# Mutating a minibinder against a reverse transcriptase zinc-binding domain-containing protein from Brachypodium distachyon

Target: MTLKTGDDNHCVLCQLRVLEDWQHLFFSCVFSRRIWAFLQIDWCSGPSIDVVVQRTVISFGHPFLFEVVAFACWHIWKQRNGPIFADVAPSFRSWRVAFVHDLSLLKHRFKPGLVTRFTAWLDSLLYDTCNSTVGLVGFNKLL

Starting binder: MSKKEIAKLYEAHEEKMEAELYKFAAKITKQGDKNGLKQLFELLEKAMKKDKEDYKMFKKAKK

Predicted complex (target, then binder):
């Protein structure tokens, strides 16, 4: 039985009733997998975390993977806390709005050459969203 | 503790976690490499364990 005294250890982001540990919350949960797919980050199953990370760094191909992953995880954490403390359902759109906002602020700390690359990468993600039924340019400000 | 007091304590812990994450990111901002991500994963694991331990203590304090 996975239920214990307190029995609040289930992940609130998915309906699989999985015990919530850091690997599930941030990476294995269907909510979080949708986020990594949006970011075009493929965490493969590997024999060790070292191999998975090394392959992901190479596959991502930009020198800001760490910052992207760090802020993505922070906003997954905030999405997890919404249902627990504020009766707010988790939302990919609210995650994306908050994530893009923080990344837009982060770019002011990059050197100019990196800012150009980062901005192009971020715009490419939002362009794919704008090719949906809505099709809005500058979508990151209008969620 | 009431539900409101527990929520306030969790908001305070979220603010601390956010501050530590930003400090950590600033410290290794030029590292999108294997070591930086491994350190991030260790931070996430520790923060979640701490959060669950704090929540258990808050529940016991209610009784």

All structures and binding effects here are computed predictions, not experimental measurements.

## Trial 1: A7D, E14I and L44F

In the starting binder, our first baseline, A7 grazes target F85, E14 hydrogen-bonds to N81, and L44 packs against F26 and C73. The triple variant is predicted to lose affinity. It has no reliable modelled pose, so contacts cannot show which mutation is responsible.

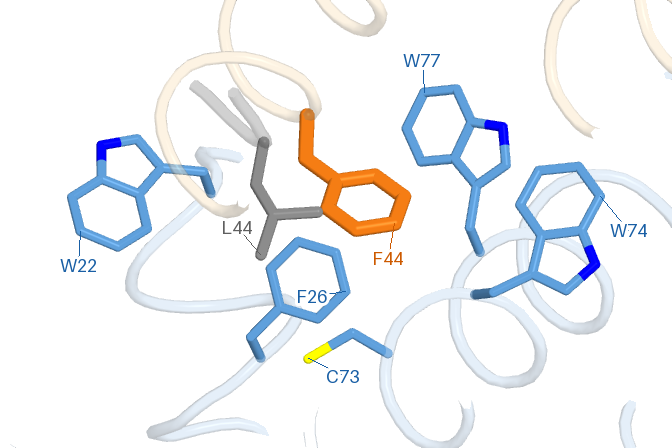
L44F near target F26, C73, W74 and W77, with the old side chain gray, the new one orange and target residues blue. These views use one predicted model apiece and draw its polar contacts as dashes; a bond that most other predictions lack is treated as absent in the text.

## Trial 2: L44F and E45D

L44F now comes with a shortening of its second-helix neighbor E45, which rests on target W22. The pair renders the binder neither more nor less potent in the prediction, and the baseline stays. F44 adds contacts with target W74 and W77, and D45 still touches W22. Losses elsewhere, including binder K52's salt bridge to target E20, may offset the extra packing.

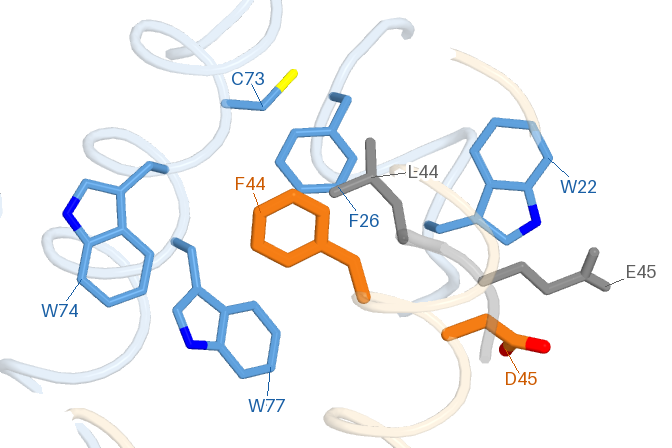
L44F and E45D beside target W22, F26, W74 and W77.

## Trial 3: L44F and Y55R

Here L44F is paired with a mutation at Y55, which has no steady target contact. The modelled interface is plausibly more stable, and this becomes the baseline. F44 again reaches both tryptophans, while R55 lies against target D8, I84 and F85, despite the like charge of nearby R80. Arginine's reach may help, though the gain belongs to the pair.

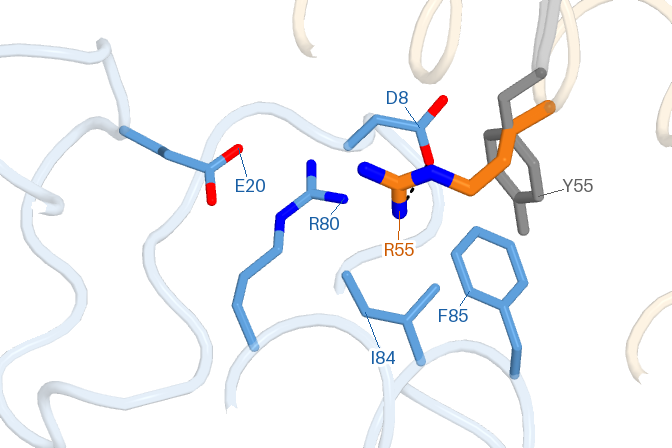
Y55R among target D8, R80, I84 and F85.

## Trial 4: Y10N, A25I and A26S

On the binder's first helix, Y10 packs on target F85, A25 only brushes F66, and A26 makes no lasting contact. Under these mutations, predicted binding is far better, and all three carry forward. N10 keeps the F85 contact, I25 spreads across F66, A70 and F71, and S26 hydrogen-bonds to R109. Filling an underused hydrophobic patch is an appealing explanation, but no mutation is tested alone.

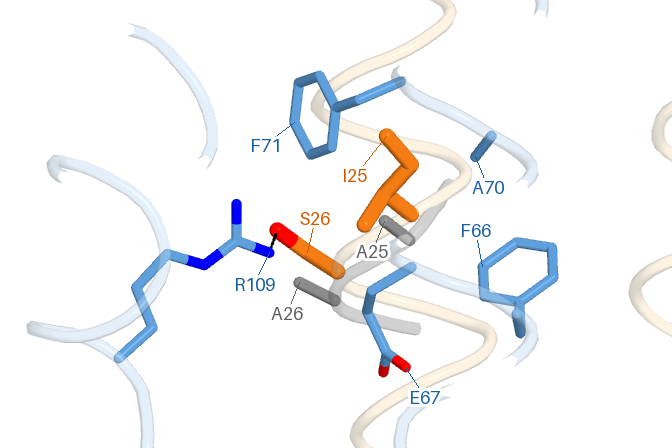
A25I and A26S facing target F66, A70, F71 and R109.

## Trial 5: N10W, L21M and K52Q

Binder N10 touches target F85, L21 touches W74, and K52 forms a hydrogen bond to N9 and a salt bridge to E20. Once these mutations are introduced, the modelled interaction weakens sharply. W10 adds a contact with N81 and M21 one with A70, but neutral Q52 trades the salt bridge for a hydrogen bond. The lost charge or tryptophan's bulk could be the cost.

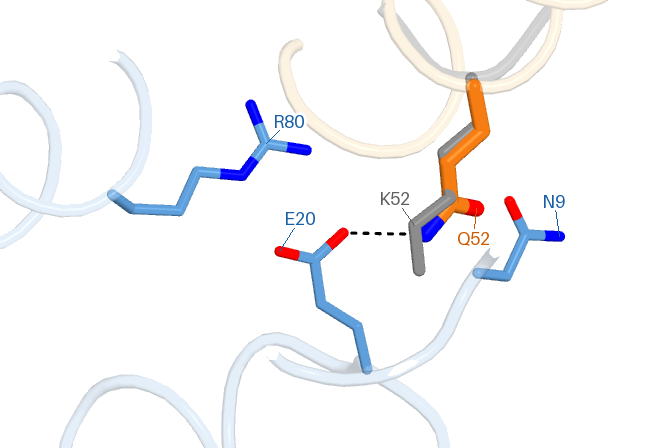
K52Q near target N9, E20 and R80.

## Trial 6: K38Y

Binder K38 packs on target I49 and forms a salt bridge with D50. The K38Y change is predicted to hurt binding. Tyrosine keeps I49 and gives up the bridge, while binder F41 loses target W43 and V69. A bulky ring here may disturb the neighboring packing.

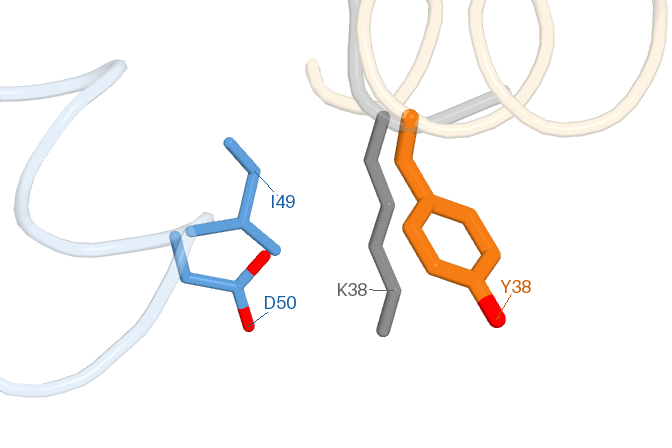
K38Y beside target I49 and D50.

## Trial 7: I28A, L37I and K52R

Binder I28 rests on target F66, L37 on V53, L65, F66 and V69, and K52 pairs with E20. This variant loses affinity in the model. A28 and I37 keep the same partners, though alanine offers less surface, and R52 lacks the salt bridge despite its positive charge. Thinner packing and the missing bridge may both matter.

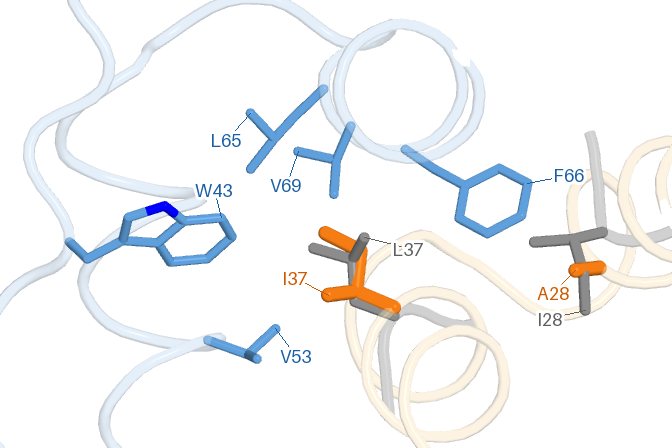
L37I and I28A against target V53, L65, F66 and V69.

## Trial 8: M48I and R55K

Binder M48 nestles among target E20, D21, W22, L25 and W77, while R55 covers I84 and F85. The two mutations render the binder far less potent in the prediction. I48 loses D21 and L25, and K55 loses both packing partners while staying near positive R80. These conservative-looking swaps seem to sacrifice reach.

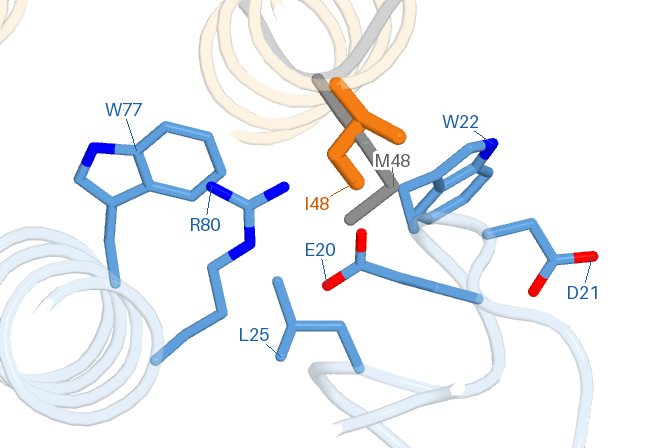
M48I among target E20, D21, W22, L25 and W77.

## Trial 9: A7L, T29F and F41L

Binder A7 skims target F85, T29 hydrogen-bonds to E67, and F41 packs against W22, F27, W43 and V69. The modelled interface after these mutations is plausibly much less stable. L7 gains nothing, F29 touches F110 but cannot make the hydrogen bond, and L41 keeps only W22 and F27. An underfilled aromatic pocket is one possible cause, the lost bond another.

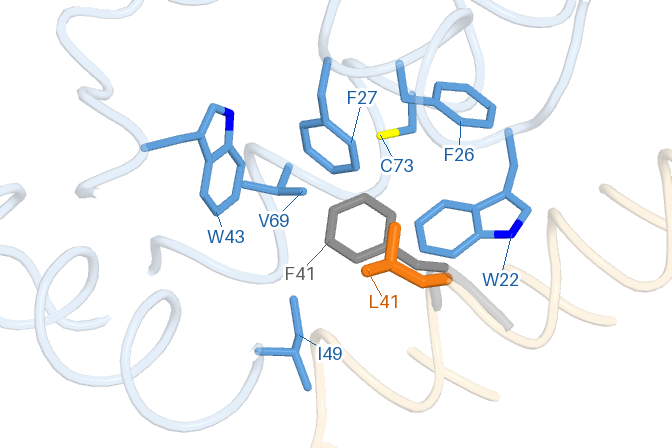
F41L near target W22, F27, W43 and V69.

## Trial 10: K38Q

Binder K38, next to target I49 and paired with D50, now becomes glutamine. Under K38Q, predicted binding is better, making this the baseline. Q38 merely grazes D50, so the contacts don't explain the gain. The salt bridge is evidently dispensable, and its loss alone is unlikely to explain K38Y.

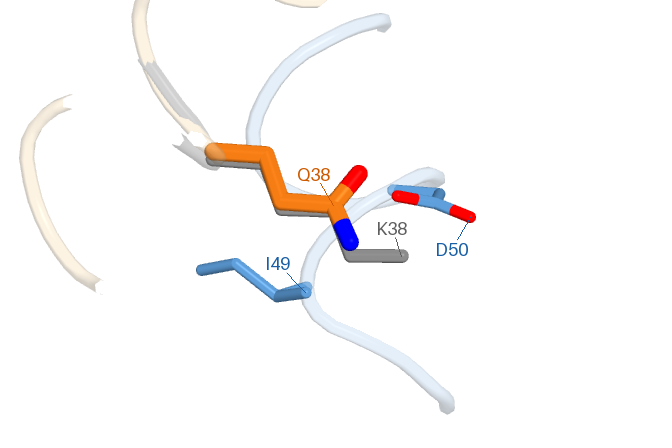
K38Q beside target I49 and D50.

## Trial 11: K52H

Binder K52 touches target N9 and holds E20 through a salt bridge and a backbone hydrogen bond. Once K52H is introduced, the computed interaction weakens. Histidine still hydrogen-bonds to E20, but is shorter and mostly neutral, and the bridge disappears. With Q52 and R52 also lacking it, this suggests charge pairing at E20 is useful.

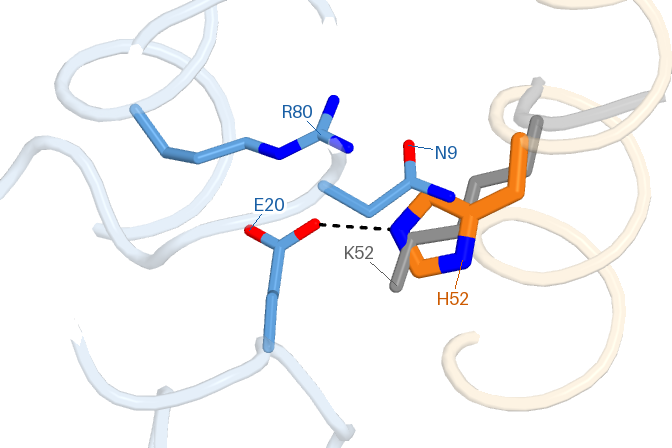
K52H near target N9, E20 and R80.

## Trial 12: M17L, E45Y and F58H

Binder M17 lies on target W74 and W77, E45 lies on W22, and F58 has no consistent partner. The combined change is predicted to be neutral for binding, and is not kept. L17 and Y45 retain the same partners and H58 finds none, suggesting some tolerance at these positions.

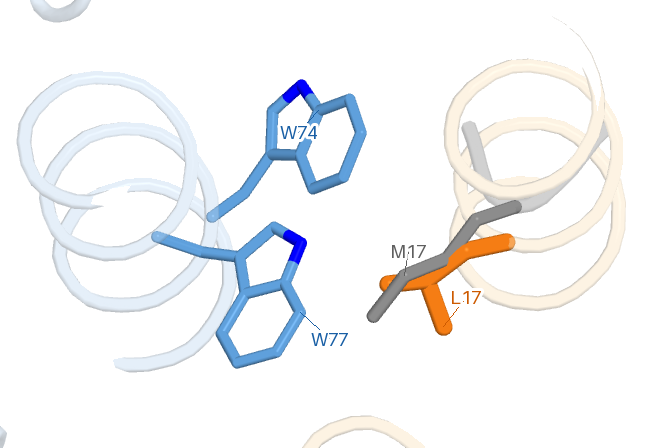
M17L against target W74 and W77.

## Trial 13: L37F and M48L

Binder L37 sits on the target patch around F66, and M48 in the pocket between E20 and W77. The double variant is expected to lose affinity. F37 keeps all four of leucine's partners, whereas L48 loses W22 and L25. As with isoleucine, a branched side chain seems unable to match methionine's reach.

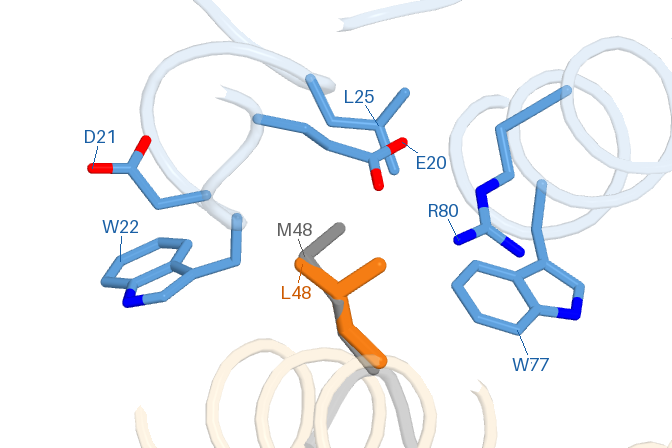
M48L among target E20, D21, W22, L25 and W77.

## Trial 14: L21I

Binder L21 packs on target W74. L21I renders the binder less potent in the model. I21 still touches W74, but binder F24 and I25 both lose target F66. Branching closer to the backbone may shift how the first helix sits.

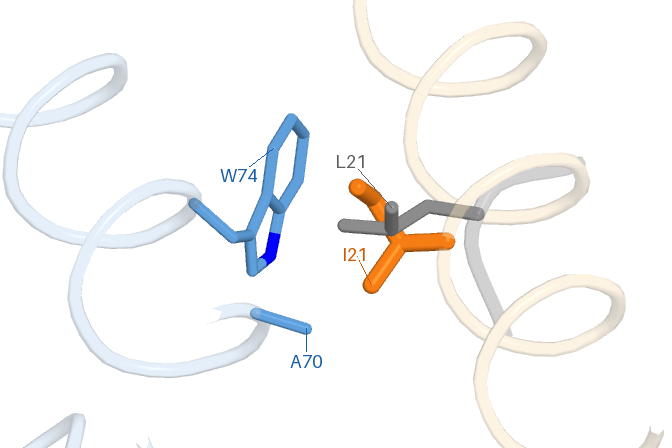
L21I near target A70 and W74.

## Trial 15: M48K and F58K

Lysines replace binder M48, which contacts target W22, L25 and W77 among others, and F58, which has no steady contact. The predicted interface is plausibly far less stable. No dependable pose emerges, so any reason is a guess, but burying a charge in methionine's partly hydrophobic pocket would be costly.

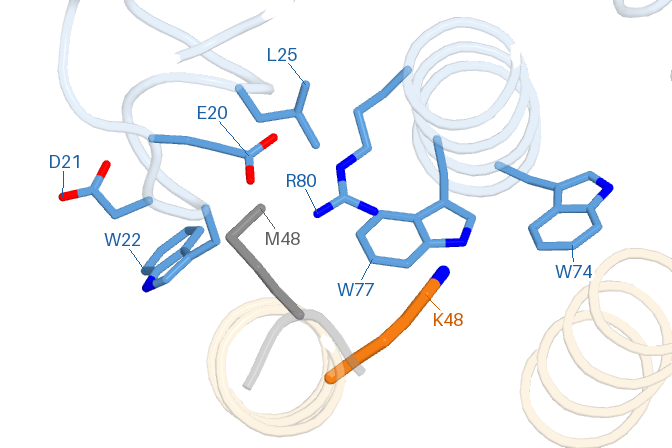
M48K laid onto the earlier design's pose, near target W22, L25 and W77.

## Trial 16: E14D and E45Q

Binder E14 packs on target W74 and N81 and hydrogen-bonds to the latter, while E45 touches W22. Under this pair, computed binding is far worse. D14 keeps the hydrogen bond but loses the packing, and Q45 stays on W22. Since aspartate and tyrosine at 45 appear in neutral trials, the shortening at 14 is the likelier culprit.

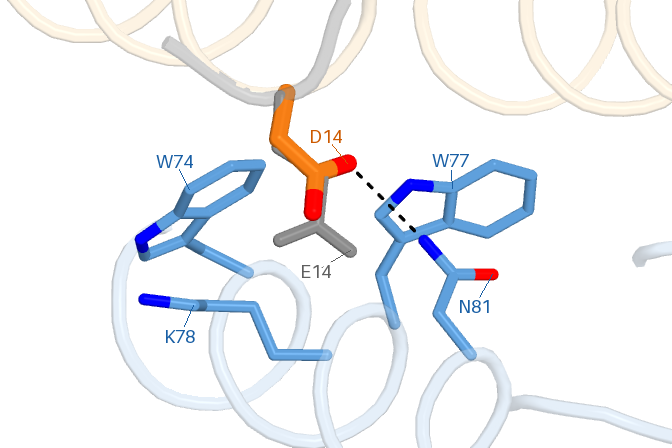
E14D near target W74, W77, K78 and N81.

## Trial 17: L37F, D51T and K56R

Binder L37 covers the target's F66 patch, D51 forms a salt bridge with R80, and K56 has no stable contact. Once these mutations are introduced, the modelled interaction strengthens, giving a new baseline. F37 keeps the same partners, T51 hydrogen-bonds to R80 and packs on W77, and R56 reaches D8. Threonine may suit this spot by offering both a hydroxyl and a methyl group, though the credit is shared.

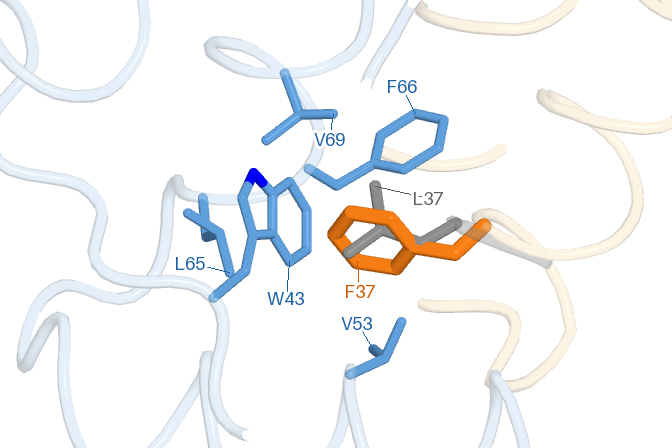
L37F against target V53, L65, F66 and V69.

## Trial 18: L21K and F41W

Binder L21 rests on target W74, and F41 now contacts W22, F27 and I49. The change is predicted to hurt binding badly. K21 gains F71 and a salt bridge to D102, and W41 adds F26, V69 and C73 while losing I49. More contacts need not mean a better fit: tryptophan may crowd the pocket, or lysine may sit poorly among aromatic rings.

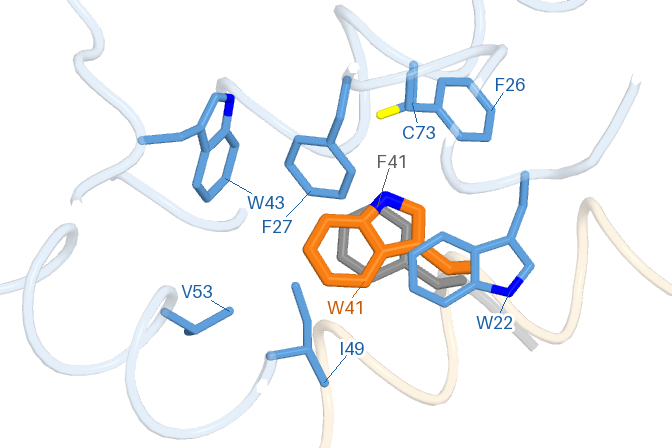
F41W among target W22, F26, F27, I49 and C73.

## Trial 19: E18I, Y22I and F37L

Binder E18 touches target W74 near the like-charged D102, Y22 packs on F71 and hydrogen-bonds to D102, and F37 covers the F66 patch. The variant loses predicted affinity. I18 keeps W74 and L37 adds W43, but I22 loses steady contact altogether. Giving up tyrosine's ring and hydroxyl may outweigh any relief of charge repulsion.

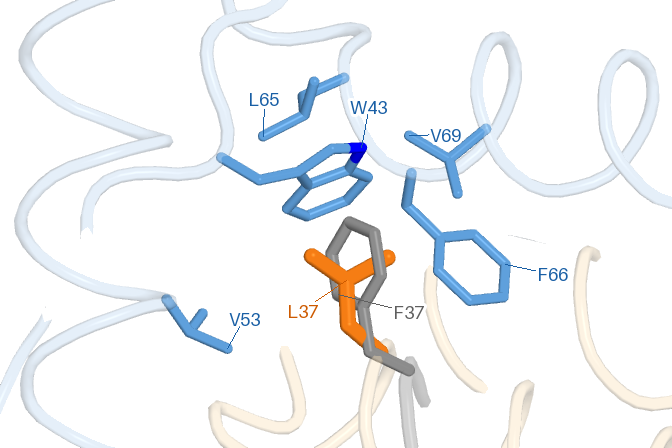
F37L near target W43, V53, L65, F66 and V69.

## What this target wants from a binder

The best design comes from trial 17 and carries Y10N, A25I, A26S, L37F, K38Q, L44F, D51T, Y55R and K56R. It is predicted to bind far better than the start, with a confidently modelled interface.

Final binder: MSKKEIAKLNEAHEEKMEAELYKFISKITKQGDKNGFQQLFELFEKAMKKTKEDRRMFKKAKK

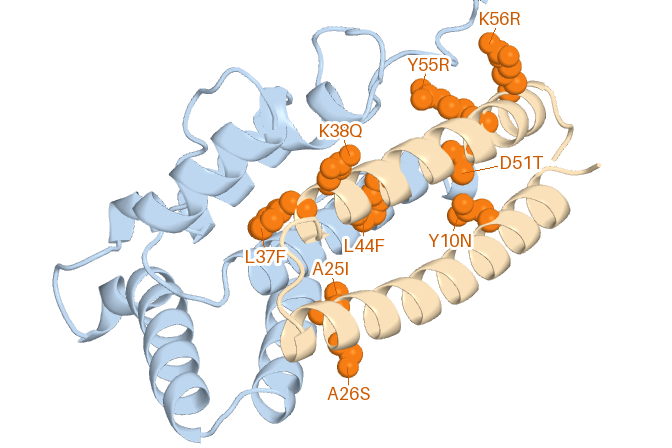
The final complex, with the target pale blue, the binder pale orange and side chains that differ from the start as orange spheres.

The predictions favor a closely fitted hydrophobic core, although most mutations are judged only in groups. Binder L21 and F44 meet target W74, I25 and F37 cover the patch from V53 to F71, F41 sits against W22 and F27, and long, unbranched M48 reaches L25 and W77.

Around that core, they favor polar side chains that also pack: binder E14 at target N81, Y22 at D102, T29 at E67, T51 at R80, and R55 and R56 at D8. A positive partner for target E20 looks useful, supplied by K52 earlier and R55 in the final model. At binder position 38, glutamine beats both lysine and tyrosine.

The models argue against branching or charge at binder position 48, resizing F41, replacing L21 and shortening E14. A salt bridge or a longer list of contacts does not by itself predict tighter binding.